A proline sits in a loop near the end of this target, a bacterial DUF4359 domain-containing protein, and both helices of a 76-residue minibinder gathered around it. From there the helices ran across the target's largely hydrophobic strands.

The target sequence: MLAIALGGLVLAATAAEASSPDAWAKHEKEVISSCLKTSGLRNAQPVGKIVNFADDVGYDALLVRGNYPQAQMNNQVGQSLCLFNRKTRKAYTSEANQLKQPSTQSSQR

The starting binder: QSSSSKKKEIKKLAEKILKGLKKMFKEEIEKILKENGGGNKKLKKELEEMLEENLVILREKIKKLLKKIEKDEENN

That proline is the target's P102. All structures and binding changes described here were computed, not measured. A script chose the substitutions and made each variant from the best design so far, called the parent.

The predicted binding outcome for I17->V + L47->I, compared with the parent, was a large loss. In the binder's first helix, I17 had rested on target F53 and L83, and the shorter valine reached only F53. In the second helix, isoleucine at 47 lost leucine's contact with target P102. Either loss could have been responsible.

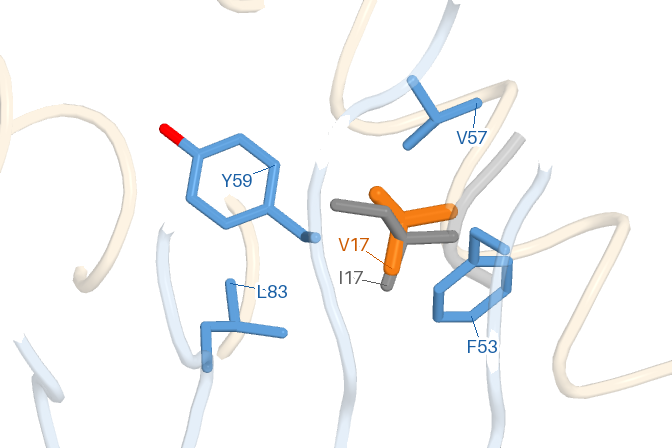
I17->V near target F53 and L83, with the old side chain gray, the new one orange and target residues blue. Here and below, any dashes link polar atoms that lie close in one sampled model; only those that persist from model to model count as bonds in the text.

Applied to this binder, L58->Y was predicted to be very detrimental. Tyrosine lay against target L81 and L99 just as leucine had, but binder F25 came away from target L63. The larger ring may have disturbed the neighboring packing.

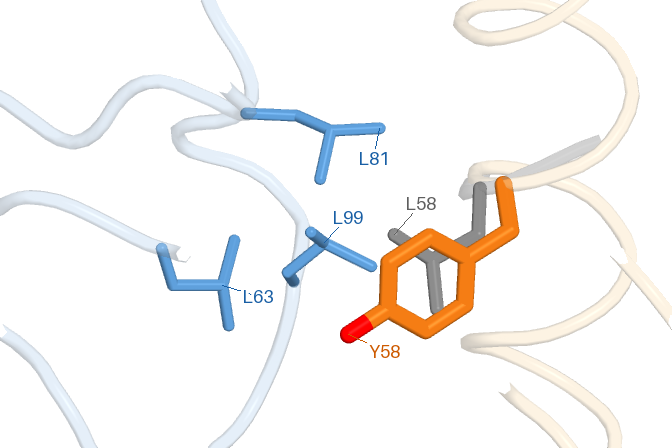
L58->Y beside target L63, L81 and L99.

My read on G20->N + E27->A was a large loss in expected affinity. Binder G20 had only grazed target V51 and F53, whereas asparagine pressed against F53. Alanine at 27 removed a salt bridge to target K49, so crowding and lost charge pairing were both possible causes.

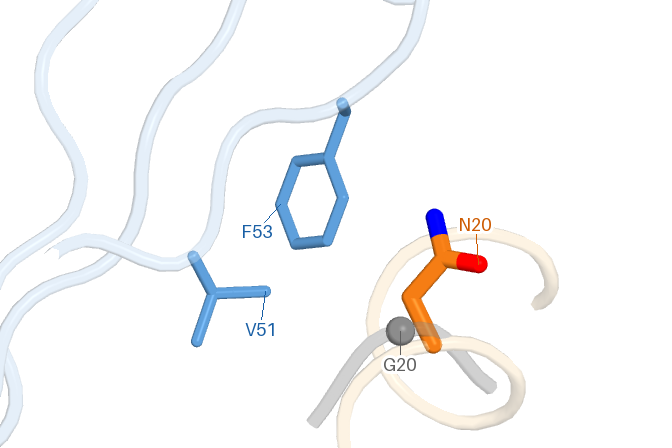
G20->N facing target V51 and F53.

Consider M50->Y + N54->Y, which greatly worsened modelled binding. Binder M50 had lain along target K100, Q101 and P102, while N54 touched target L99 and hydrogen-bonded to the K100 backbone. The tyrosines bonded instead to target Q98, Q79 and the A96 backbone, and binder I32 and L47 left P102. The new bonds apparently could not replace the original hold on the loop.

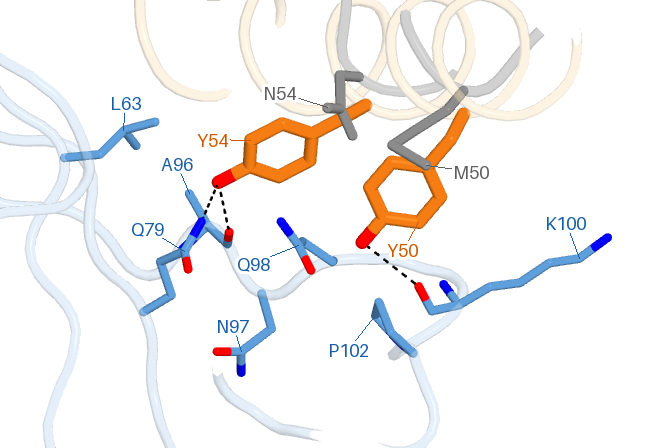
M50->Y + N54->Y among target Q79, A96, Q98, K100 and P102.

In the G20->S variant, predicted recognition of the target was far poorer than in the parent. Serine met target F53, as asparagine had, and binder F25 lost target L63. With no second substitution involved, this suggested that the helix passed too close to the strand to welcome even a small polar side chain.

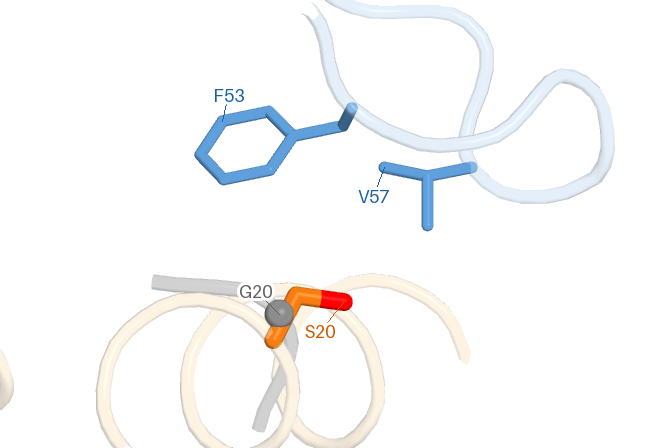
G20->S near target F53 and V57, with the old binder laid onto the new pose.

For L65->A, the computed outcome against the parent was a large loss. Binder L65 had nestled among L81, L83, Y92, T93 and S94 on the target's strands. Alanine kept only L83, probably leaving a hollow where leucine had covered hydrophobic surface.

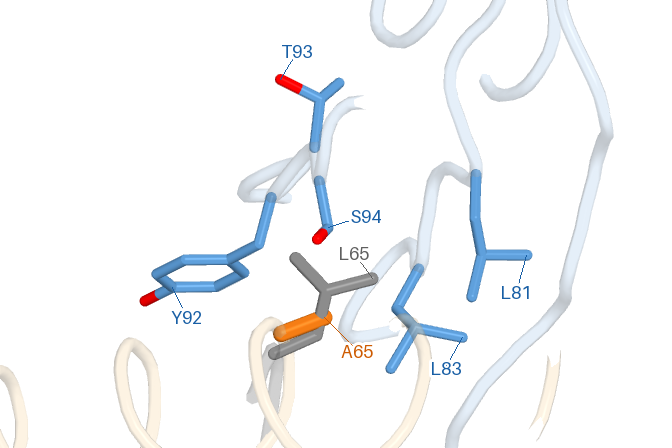
L65->A over target L81, L83, Y92, T93 and S94.

L47->V was predicted to be strongly detrimental to binding. The shorter valine scarcely reached target P102, and binder I32 lost its contact there too. Valine and isoleucine both branch next to the backbone, and neither seemed able to reproduce leucine's reach toward the proline ring.

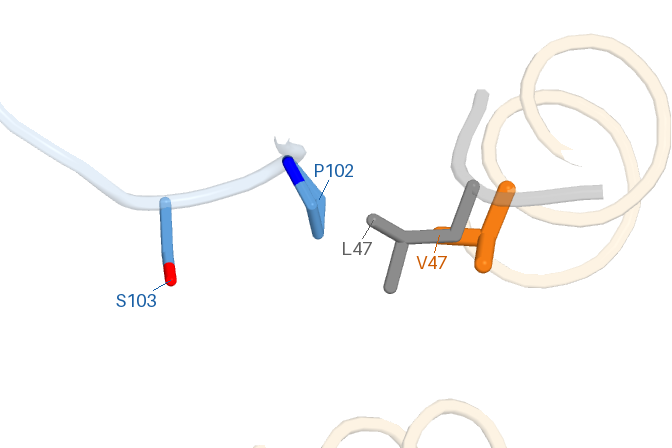
L47->V beside target P102 and S103.

My read on M24->Y was a gain in predicted affinity, and this variant became the parent. Methionine had touched target V51 and L63. Tyrosine kept V51 and added a hydrogen bond to the backbone of target K49, while binder L21 settled onto target V51 and F53. Some second-helix packing was lost, but a ring with a polar tip seemed to suit this junction of strand and loop.

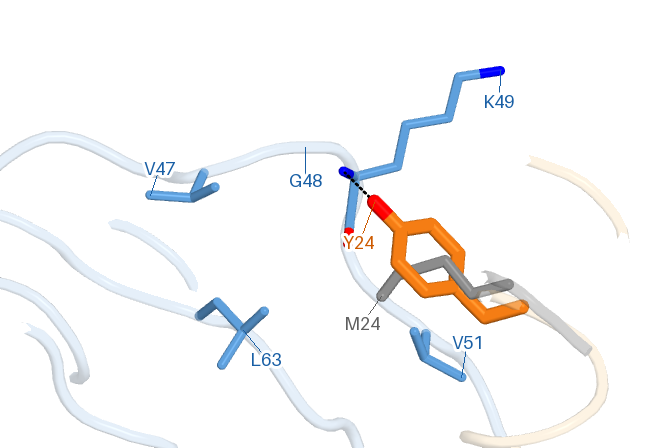
M24->Y near target K49, V51 and L63.

Take E46->P + D72->L, which sharply weakened computed binding. Leucine at 72 still touched target Y92 but gave up aspartate's hydrogen bond to it and the salt bridge to target K90. Position 46 moved from target S106 to S107, and proline, lacking a backbone amide hydrogen, may also have strained the binder's helix.

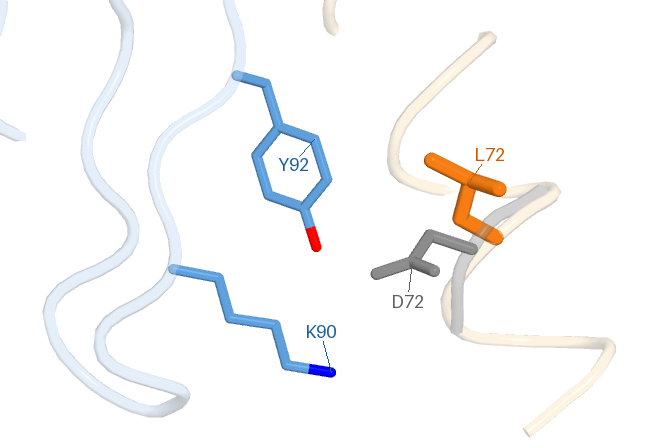
D72->L beside target K90 and Y92.

In the E46->Y + E53->M variant, modelled recognition was about equal to the parent's, and the parent stayed. Tyrosine preserved the contact with target S106, while methionine gave up a salt bridge to target K100. That bridge looked dispensable, unless the two changes offset each other.

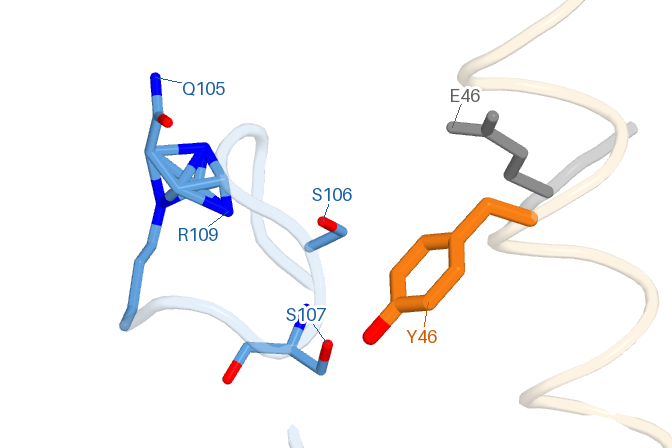
E46->Y near target Q105, S106, S107 and R109.

The predicted outcome for L13->Y + D72->Q, set against the parent, was a large loss. Tyrosine at 13 kept target V57 but lost Y59. Glutamine at 72, though polar, held neither the salt bridge to target K90 nor the hydrogen bond to Y92. This again pointed to the aspartate, although it was never changed alone.

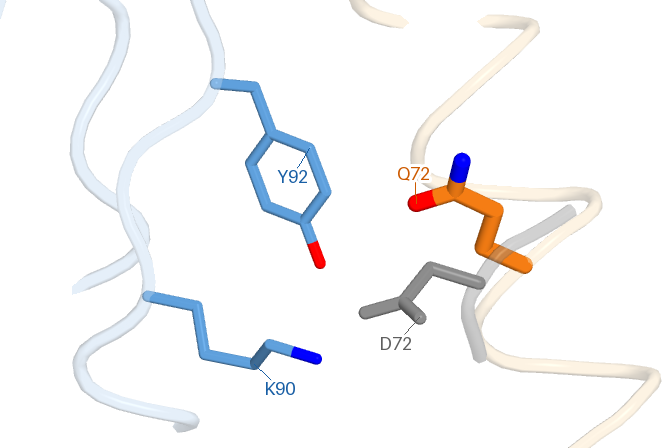
D72->Q beside target K90 and Y92.

Applied to the parent, M50->Q + N76->S was predicted to be roughly neutral, and it was not kept. Glutamine at 50 held target K100 but not Q101 or P102, while binder I29 picked up P102, perhaps compensating. The binder's terminal N76 had only brushed target K90, so serine had little to lose.

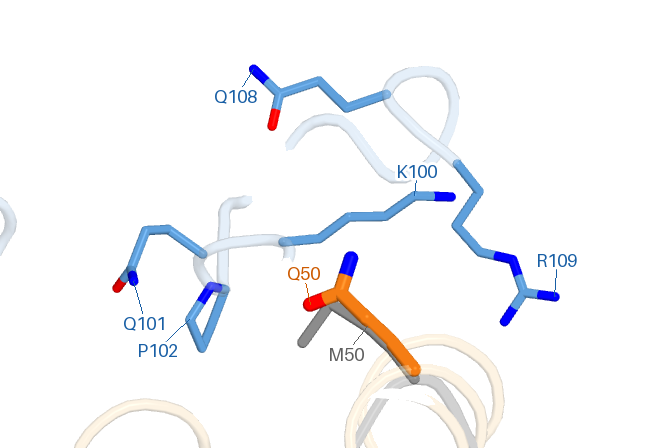
M50->Q along target K100, Q101 and P102.

I read I17->R + Y24->R as a large loss in expected affinity. Binder I17 had sat against target F53, V57 and L83, and Y24 against target V51 and the K49 backbone. The variant could not be placed reliably, so its contacts were unknown. Burying charges on such a greasy surface would likely be costly.

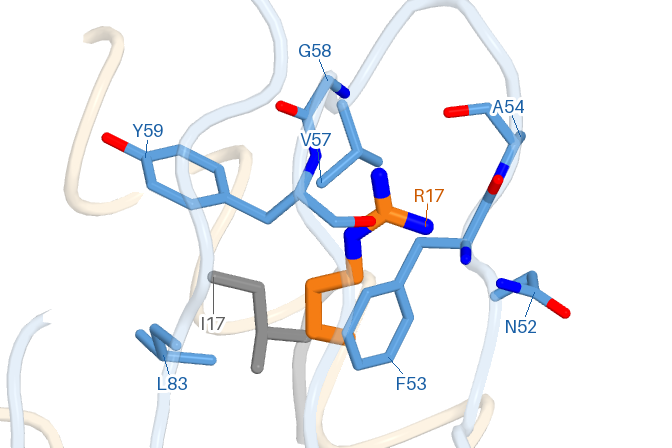
I17->R near target F53, V57 and L83, with the variant laid onto the parent's pose.

Consider M50->W + L58->W, which worsened predicted binding. W50 reached target L63, P102 and the K100 backbone, and W58 traded target L99 for L63 and L81. The binder shifted, and its N54 lost both target L99 and the hydrogen bond to K100. The bulky rings seemed to win their contacts at the expense of the existing fit.

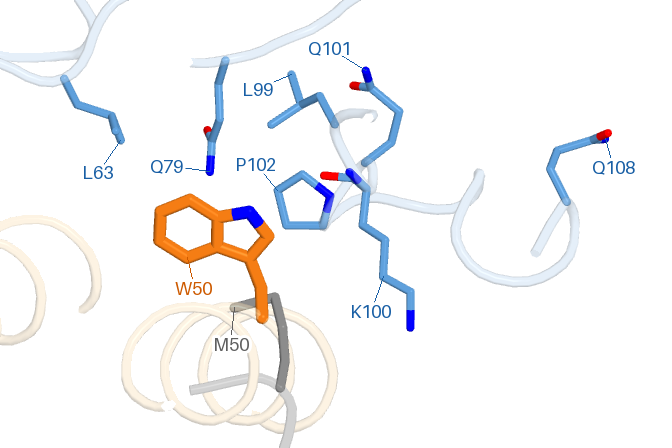
M50->W among target L63, K100, Q101 and P102.

With F25->L, computed recognition of the target was poorer than in the parent. Phenylalanine had spanned target L63 on a strand and P102 in the loop, whereas leucine made no lasting contact. Bridging that gap probably took the longer aromatic side chain.

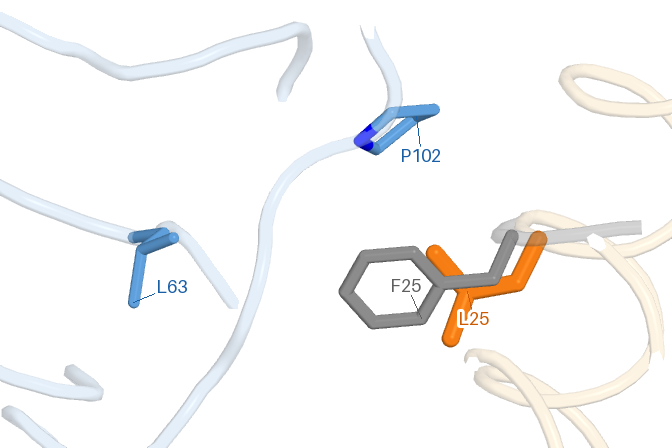
F25->L with target L63 and P102.

The modelled outcome for E73->R was a wash, leaving the parent in place. Glutamate's hydrogen bond to target N85 disappeared, and arginine found no stable partner. A bond so near the binder's end, probably competing with water, may have been worth little.

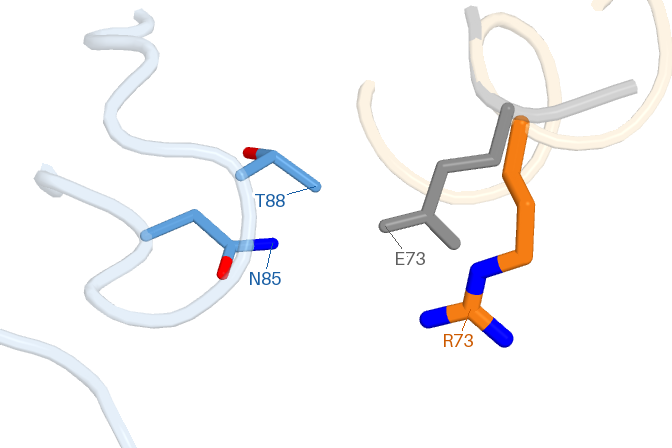
E73->R near target N85 and T88.

Applied to this binder, I17->L + K61->A was predicted to be beneficial, and both substitutions were kept. Leucine at 17 retained target F53, V57 and L83. Alanine at 61 gave up lysine's hydrogen bond to the target's E95 backbone and touched L81 instead. Binder F25, I29 and I57 gained target L99, P102 and A96, respectively, suggesting a snugger fit along the loop, though neither substitution could be credited alone.

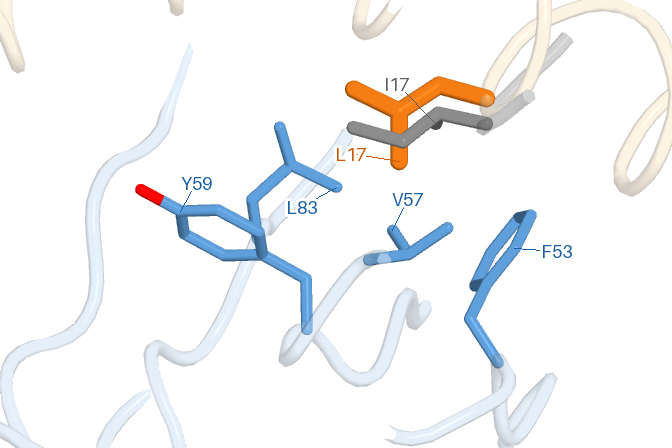
I17->L among target F53, V57, Y59 and L83.

The best design overall carried I17->L + M24->Y + K61->A and was predicted to bind far better than the start, with a confidently modelled interface.

Its sequence: QSSSSKKKEIKKLAEKLLKGLKKYFKEEIEKILKENGGGNKKLKKELEEMLEENLVILREAIKKLLKKIEKDEENN

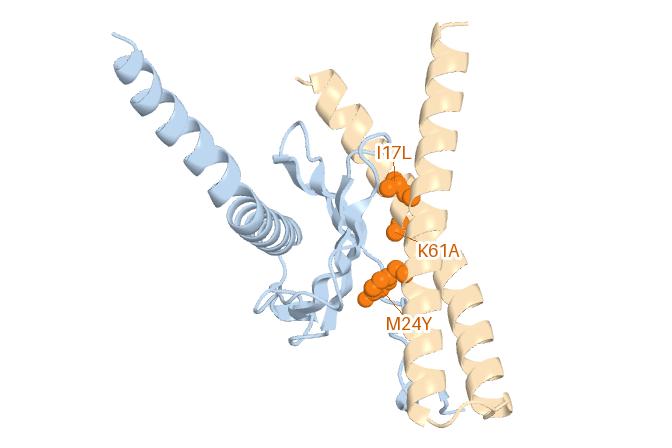
The final complex, with the target pale blue, the binder pale orange and the side chains that differ from the start as orange spheres.

The predictions favored closely fitted hydrophobic side chains over the target's strands: leucine at binder position 65 and, tested only together, leucine at 17 with alanine at 61. They preferred glycine at binder position 20, opposite target F53, and tyrosine at 24, where it could both pack and bond to the target's backbone. Around target P102 they favored the reach of binder F25 and L47. Binder N54 and D72 looked like the polar contacts to preserve, though that evidence came from paired substitutions, while binder E53 and E73 appeared replaceable.

The same predictions argued against shortening binder residues 25, 47 or 65, adding a polar side chain at 20, or putting a large ring at 58. Less cleanly, they also disfavored large rings at 50 and 54, proline at 46 and arginines on the hydrophobic face. At most of these positions, the favored side chain was just large enough to reach the target without displacing its neighbors.